# Fitting a helical minibinder to a MerR family regulator

How does a small protein grip a surface where greasy and charged side chains lie side by side? That is the problem posed by this site on a MerR family transcriptional regulator from Lactococcus. Tyrosine rings and aliphatic groups offer packing, while the lysines, arginine and acids around them need water or a polar partner.

The target sequence, which may be one domain of the protein: MYKISEVAKQTGLTTATLRYYEQIGLLQTKRKTNHYREFDDSDLDWLRFIENMKKTGMKLSEIKYFSDLKQLGAKSRQKRLELLEEQKVELIERIKEIEQSLNFLEEAKVLTKNC

The starting binder, a 72-residue minibinder: SKEEIKEQEEIIKDTYQLRKEIFKELKEKEAENKGDPERAEYFRKLLNEAKKFFKGLLKEEKEELAELKRKS

Folding the sequences together gives this model.
């Protein structure tokens, strides 16, 4: 079991972020009878999932919307797939932008060699 | 200690930055969904909840800073 400060250190997230995740229901805490906030390895795995989704460019509010839809079960499956597909398209466009930047850098290297 | 005070000041700074990012995002999501009233309302309600949350969190963090300053 981990305290919130230990979770923040392990994940690189601020305590404000973790407290906000709790507030909006993205993070569920397990509490002992003495009212201490404690987290387990499954909470860390879920936080890693959330952070990986953010790395695809999905906004926190969209991840929350996705999570709420998931609570509806199978009837929301198509909408959830549409959200993931939208994010996939956005990620593909960013890959193209990175490739263009790489090509520019190669051109700059050629120009530098000729000066 | 001076170190504890600096750490608490950084926590408050992080909280202000997070608030700014969350408010901006939620306002944008509400506006993007004007054509879908239920979805726009979802983000509007989430923004209102965030306002209340950050007001309470910042009050708590500033009280902690004041206590640390009294102890040093």
């Amino acid at each position: 079991m981990y305290k919130i400060s230990e979770v923040a250190k392990q994940t690189g997230l601020t305590t404000a972020t973790l407290r906000y995740y709790e507030q909006i229901g993205l993070l569920q805490t397990k509490r002992k009878t003495n009212h201490y906030r404690e987290f387990d390895d499954s909470d860390l795995d879920w936080l890693r999932f959330i952070e990986n989704m953010k790395k695809t460019g999905m906004k926190l509010s969209e991840i929350k919307y996705f999570s709420d839809l998931k609570q509806l079960g199978a009837k929301s499956r198509q909408k959830r797939l549409e959200l993931l597909e939208e994010q996939k398209v956005e990620l593909i466009e960013r890959i193209k932008e990175i490739e263009q930047s790489l090509n520019f850098l190669e051109e700059a290297k050629v120009l530098t060699k000729n000066c | 200690s001076k170190e504890e005070i600096k750490e608490q000041e950084e926590i408050i700074k992080d909280t202000y930055q997070l608030r700014k990012e969350i408010f901006k995002e939620l306002k944008e999501k509400e506006a993007e969904n004007k054509g879908d009233p239920e979805r726009a309302e979802y983000f509007r309600k989430l923004l209102n909840e965030a306002k209340k949350f950050f007001k309470g969190l910042l009050k708590e963090e500033k009280e902690e800073l004041a206590e640390l300053k009294r102890k040093s």

The complexes described here are computer models, and every binding outcome is a prediction drawn from them, with nothing measured.

At the start, binder helix 1 runs past target T14, A16, T17 and Y20 and reaches the stretch from K59 to E62. Helix 2 meets target R19, Y20, Q23, I24, S61, Y65 and D68. Each trial edits the best design so far, called the incumbent. All edits are to the binder.

## Along the two helices

What does F43Y, which adds a hydroxyl to a ring in helix 2, do to binding? Predicted affinity increases, and this design becomes the incumbent. Both rings pack on target S61. Elsewhere, binder Y42 gains a hydrogen bond to the backbone of target K64 and binder L57 reaches target R19, while binder L46 and A50 lose their packing. Tyrosine may suit these polar surroundings, though its hydroxyl shows no hydrogen bond to the target.

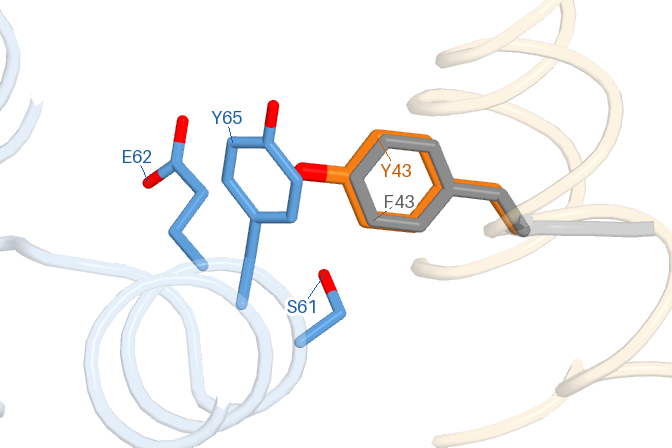
F43Y beside target S61, E62 and Y65, with the old side chain gray, the new one orange and target residues blue. Here and below, any dashes link polar atoms that lie close in one sampled model; the text goes by what most predictions agree on, which may be fewer bonds.

Does T15L, in helix 1, improve on that? It is predicted to be harmful and is dropped. Leucine packs on target A16, as threonine did. Binder D14 and L18 lose touch with target T14 and T17, however, despite gains along helix 2. The larger side chain may shift how helix 1 sits.

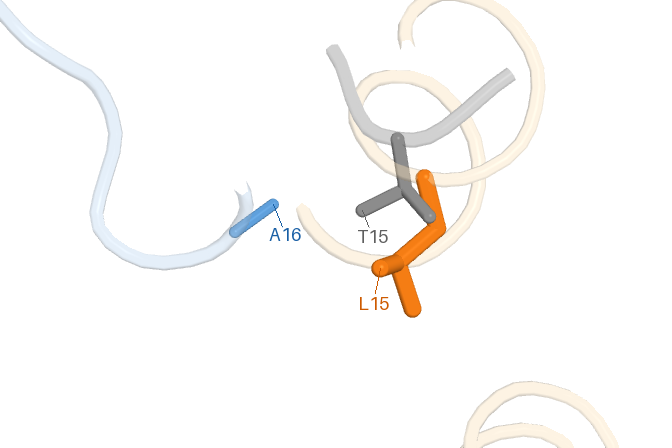
T15L beside target A16.

What about G56A, in helix 2? Predicted affinity is about the same, so the incumbent stays. Alanine generally favors a helix more than glycine does, but neither makes steady contact with the target here.

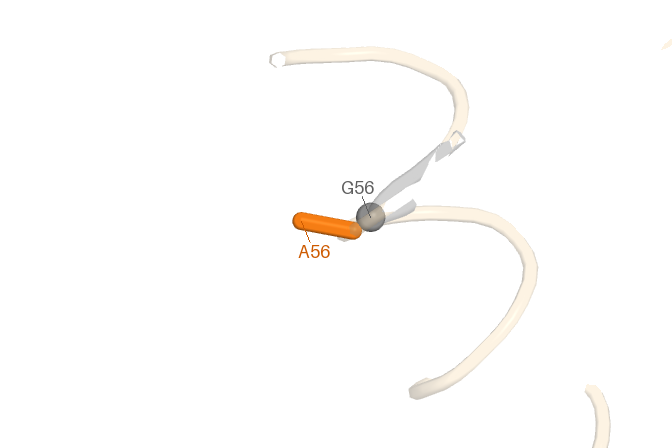
G56A, with no target residue close enough to draw.

## The aromatic face of helix 2

How does the binder fare with L26A, F53K and E60D together? It is predicted to bind worse, and the set is discarded. Binder F53 lay across target R19, Y20 and Q23, whereas lysine reaches only Q23, adding a hydrogen bond to its backbone. The shorter D60 loses the salt bridge to target R19, and A26 gives up a faint contact with target Y20 and S61. Losing the ring is a plausible cause, but the edits cannot be separated.

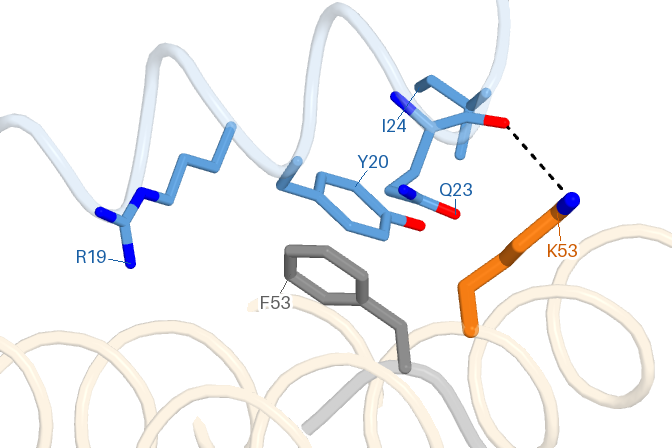
F53K beside target R19, Y20, Q23 and I24.

What follows from R39Q, Y42F and A50V, all in helix 2? Predicted affinity decreases sharply, and none is kept. Binder R39 had packed on target Y65, binder Y42 had packed and hydrogen-bonded at target K64, Y65 and D68, and binder A50 had grazed target Y20. The variant has no reliable placement on the target, so contacts cannot identify the cause.

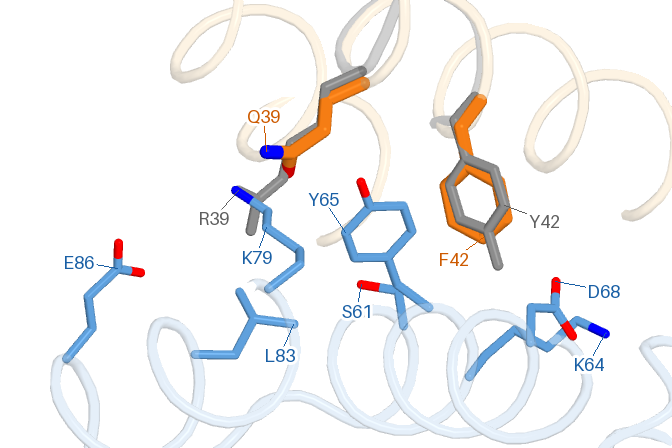
Y42F and R39Q with target S61, K64, Y65, D68, K79, L83 and E86.

What if the edits are I11V, L18E, Y42T and F53L? These are predicted to diminish binding greatly and are rejected. Again the model finds no convincing arrangement. Binder I11 only brushed target T15, but L18E puts a charge where leucine packed on target A16 and T17. The other edits remove the rings that covered target Y65 and Y20, so several packing sites probably suffer at once.

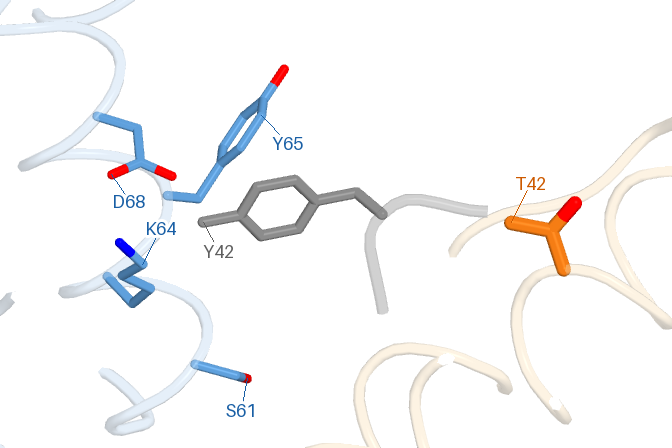
Y42T laid onto the earlier design's pose, near target S61, K64, Y65 and D68.

How do E25D, Y42F and K45E work as a set? They are predicted to boost binding, and all pass into the new incumbent. In helix 1, the shorter D25 gives up a hydrogen bond to the backbone of target L60 but still bonds to the backbone and side chain of S61. Binder F42 loses tyrosine's hydrogen bonds yet packs on target K64 and Y65. Position 45 makes no steady contact either way, while binder L46 and E49 gain packing on target I24.

No single edit can take the credit. Still, the hydroxyl at 42 appears dispensable, and Y42F alone is unlikely to explain the earlier collapse with R39Q and A50V.

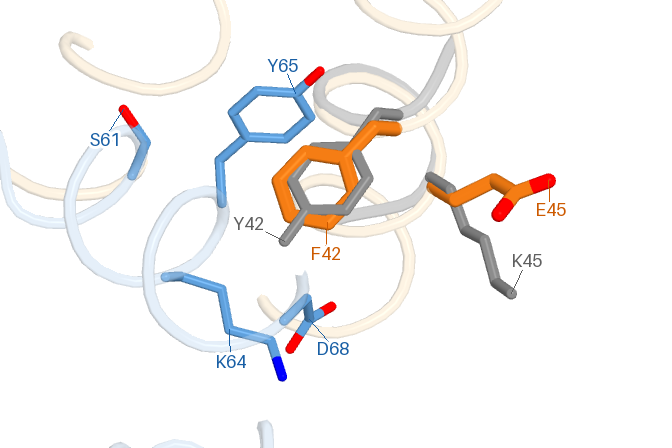
Y42F and K45E with target S61, K64, Y65 and D68.

## Outlying positions and the face of helix 1

Does E41N, which removes a charge from helix 2, matter? It is predicted to be harmless but no help, and is not adopted. Neither side chain steadily touches the target.

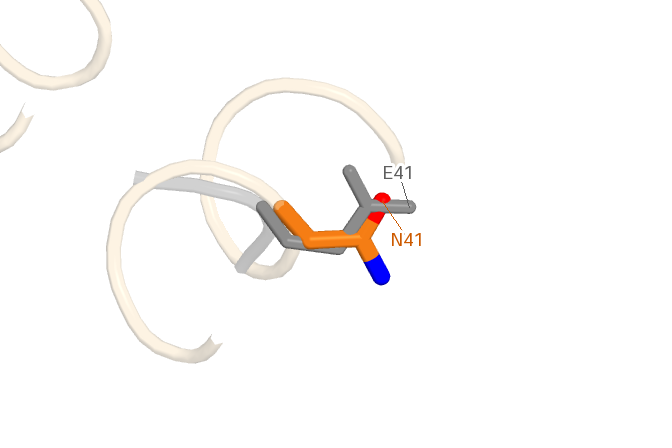
E41N, with no target residue in drawing range.

Would I11T, early in helix 1, make a difference? Predicted affinity hardly moves, and the incumbent stands. With no steady target contact before or after, this position seems to accept a polar side chain as readily as a greasy one.

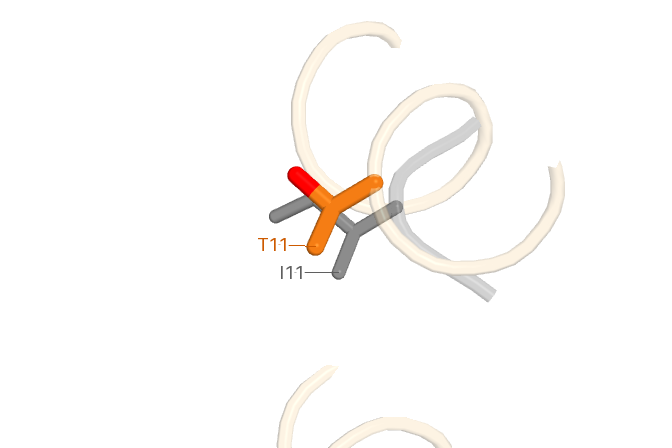
I11T, with no target residue near enough to show.

What comes of L18Q, I22F, D25F and E60D? The variant is predicted to bind far worse and is set aside. It has no dependable modeled position, so any explanation rests on the old contacts. Glutamine makes the packing against target A16 and T17 more polar, and F22 adds bulk beside target Y20. The ring at 25 cannot reproduce aspartate's hydrogen bonds to target S61, and D60 may fall short of target R19.

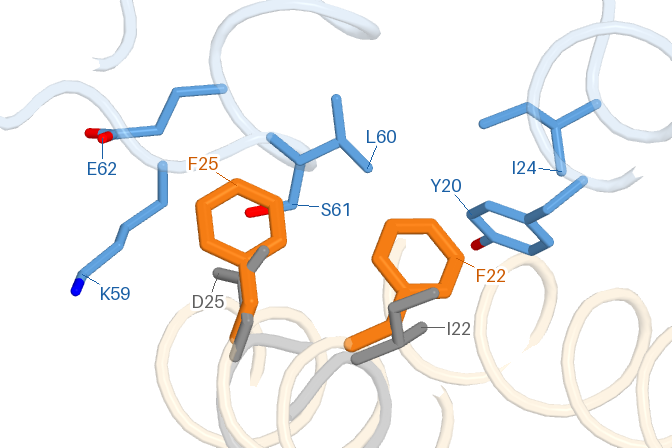
D25F and I22F laid onto the earlier design's pose, with target Y20, I24, K59, L60, S61 and E62.

And what of I11T, I22V, K29Q and E61L? The combination is predicted to be helpful and becomes the incumbent. The smaller V22 still packs on target Y20. Binder Q29 stays against target E62, though lysine's salt bridge to it and packing on K59 are gone. Binder T11 grazes target T15, position 61 remains out of steady contact, and binder D14 regains target T14. Since I11T alone changed little, the other edits probably contribute, but the contacts do not show how.

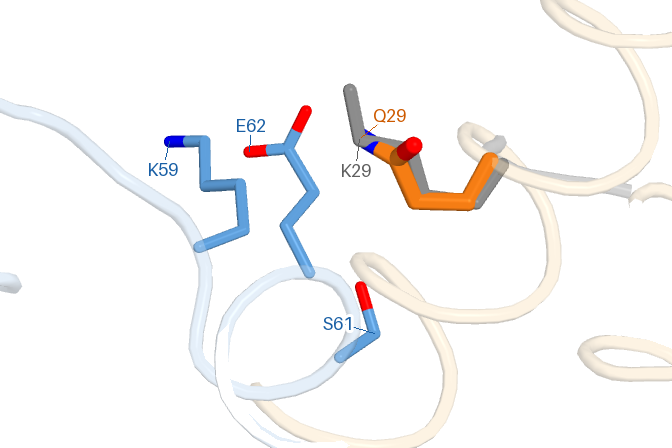
K29Q beside target K59, S61 and E62.

## Around target Y20 and S61

Where do D14Y, Q29Y, R39M and F54V lead? Predicted affinity decreases steeply, so the incumbent is retained. The original binder residues packed on target T14, E62, Y65 and Y20, respectively, and the variant cannot be placed with confidence. The new tyrosines may crowd polar spots, or the arginine at 39 may be missed, but neither idea is tested alone.

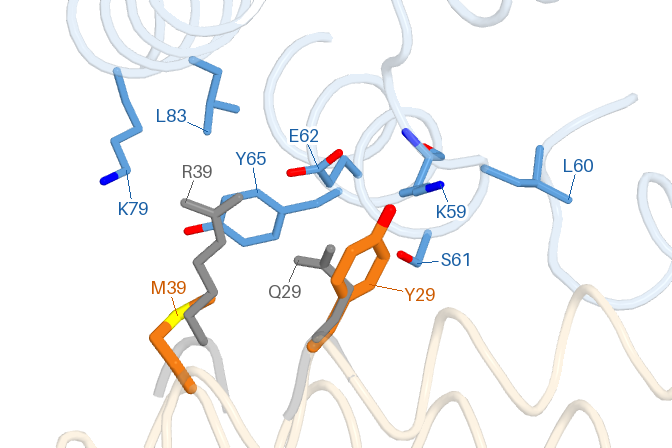
Q29Y and R39M laid onto the earlier design's pose, with target K59, L60, S61, E62, Y65, K79 and L83.

How does the interface respond to L18F, R39Y, F42Q and Y43E? This set is predicted to be very harmful and is not kept. Binder F18 holds on to target A16 and T17 and adds Y20. Positions 39, 42 and 43, however, all lose steady contact, uncovering target K64, Y65 and D68. Binder D25 also slips from target S61 to the L60 backbone, although binder Q29 now bonds to S61. Polar side chains seem poor substitutes for the rings at 42 and 43.

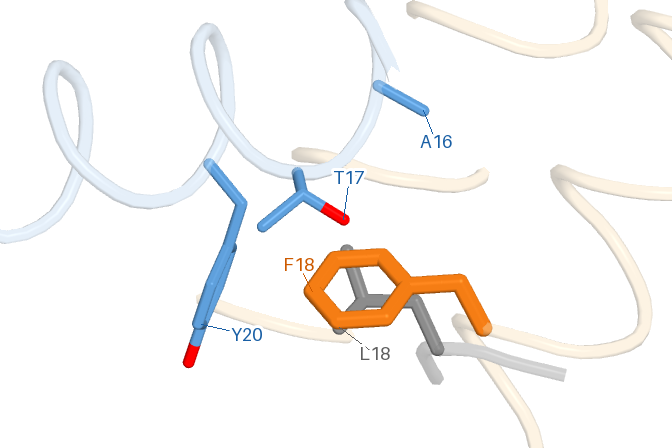
L18F beside target A16, T17 and Y20.

What happens with F54I alone, in helix 2? Predicted affinity is essentially unchanged, and F54 stays. Isoleucine loses the ring's contact with target Y20, but binder L18 now packs there, which may compensate.

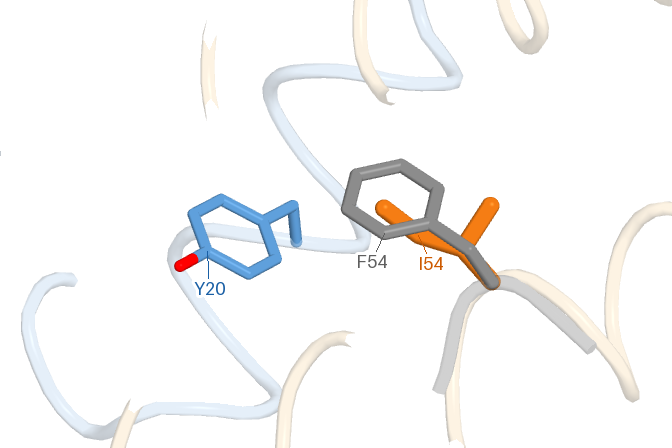
F54I near target Y20.

What is the effect of D14A, Q29L and the loop edit D36N? They are predicted to diminish binding and are left behind. Binder A14 loses target T14, and N36 loses a slight contact with target K79. Binder L29 packs on target K59 as well as E62, and binder R39 gains a salt bridge to target E86. Yet binder D25 again loses its hydrogen bonds and packing with target S61, which may outweigh those gains.

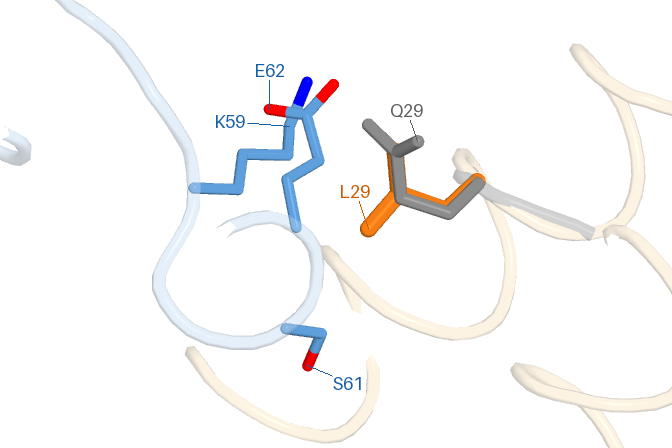
Q29L beside target K59, S61 and E62.

## Helix 2 against target I24 and K64

Does E49L, trading an acid for a greasy side chain, change things? It is predicted to be neutral and is not taken up. Leucine keeps the packing on target I24 and loses the hydrogen bond to Q23, suggesting that this bond adds little overall.

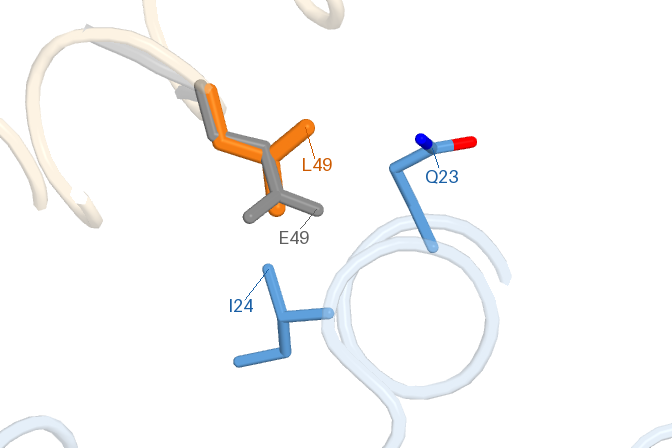
E49L beside target Q23 and I24.

What does a hydroxyl do in F53Y? The variant is predicted to bind about as well, leaving the incumbent in place. The ring still covers target Y20 and Q23, but no longer R19. Binder E60 also loses its salt bridge to R19, while binder R39 gains one with target E62. The R19 contacts therefore look negotiable while a ring remains at 53.

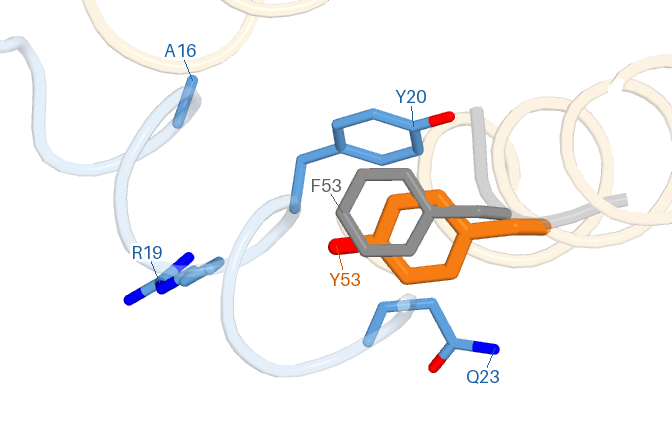
F53Y with target A16, R19, Y20 and Q23.

How does the larger ring of F42W fare? Predicted affinity decreases, and phenylalanine is retained. Tryptophan packs on target K64 and Y65 but misses D68, which F42 reaches in this incumbent. Binder L26 and L46 also lose contact with target S61 and K64, respectively, so the extra bulk may disturb the neighboring fit.

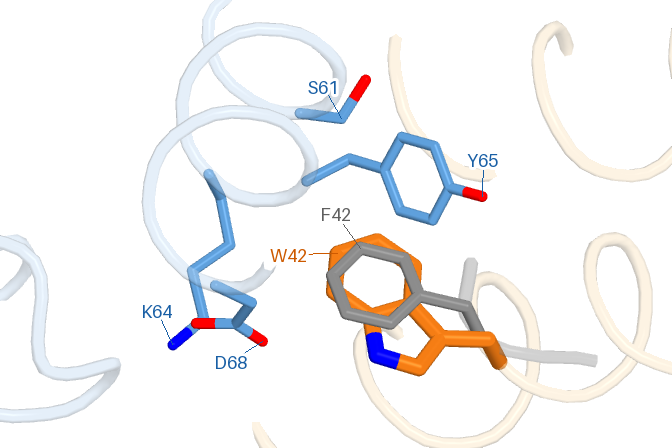
F42W with target S61, K64, Y65 and D68.

What results from L18I, L46W and F54Y? They are predicted to diminish binding severely and are discarded. Binder L18 had packed on target A16 and T17, binder F54 on target Y20, and binder L46 on target I24 and K64. Tryptophan may be too large for that last space, but with no trustworthy model of the complex this is only an inference.

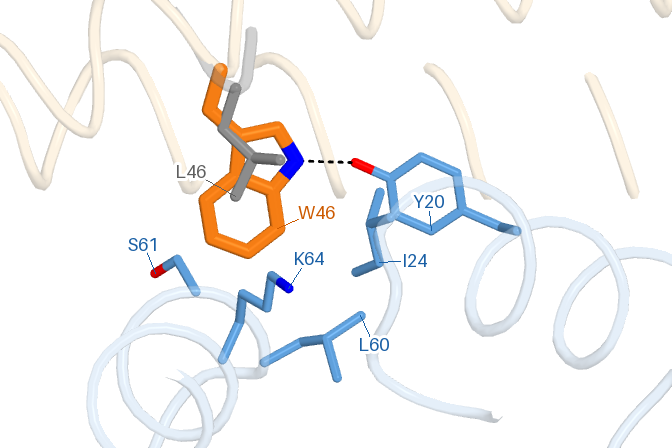
L46W with target Y20, I24, L60, S61 and K64.

## What the target asks of a binder

The best design carries I11T, I22V, E25D, K29Q, Y42F, F43Y, K45E and E61L. It is predicted to bind far better than the start, with a confidently modeled interface.

Its sequence: SKEEIKEQEETIKDTYQLRKEVFKDLKEQEAENKGDPERAEFYRELLNEAKKFFKGLLKELKEELAELKRKS

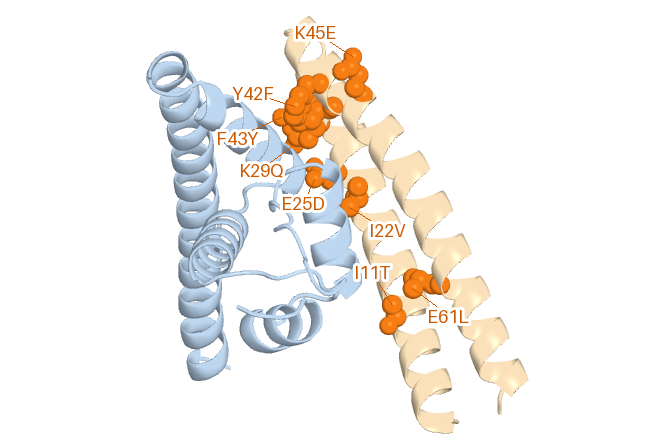
The whole final complex, with the target pale blue, the binder pale orange and side chains that differ from the start as orange spheres.

The predictions favor hydrophobic cover for target A16, T17, Y20 and I24. The binder supplies it with leucines at 18 and 46, a modest branched residue at 22 and a ring at 53, either phenylalanine or tyrosine. Position 54 accepts phenylalanine or isoleucine.

At the other end of the site, they favor an acid at binder position 25 that hydrogen-bonds to target S61, with tyrosine at 43 beside that serine. A single ring at 42 suits target K64 and Y65. Arginine at 39 is worth keeping, since every variant without it is predicted to bind far worse, though all carry other edits too.

Individual salt bridges to target R19 and E62 appear less important, and binder positions 11, 41, 49 and 56 tolerate the edits tried. The predictions argue against extra bulk at 15 and 42 and, less certainly, at 46. They also disfavor combinations that put polar side chains at 18, strip the rings from 42, 43 or 53, or pull binder D25 away from target S61.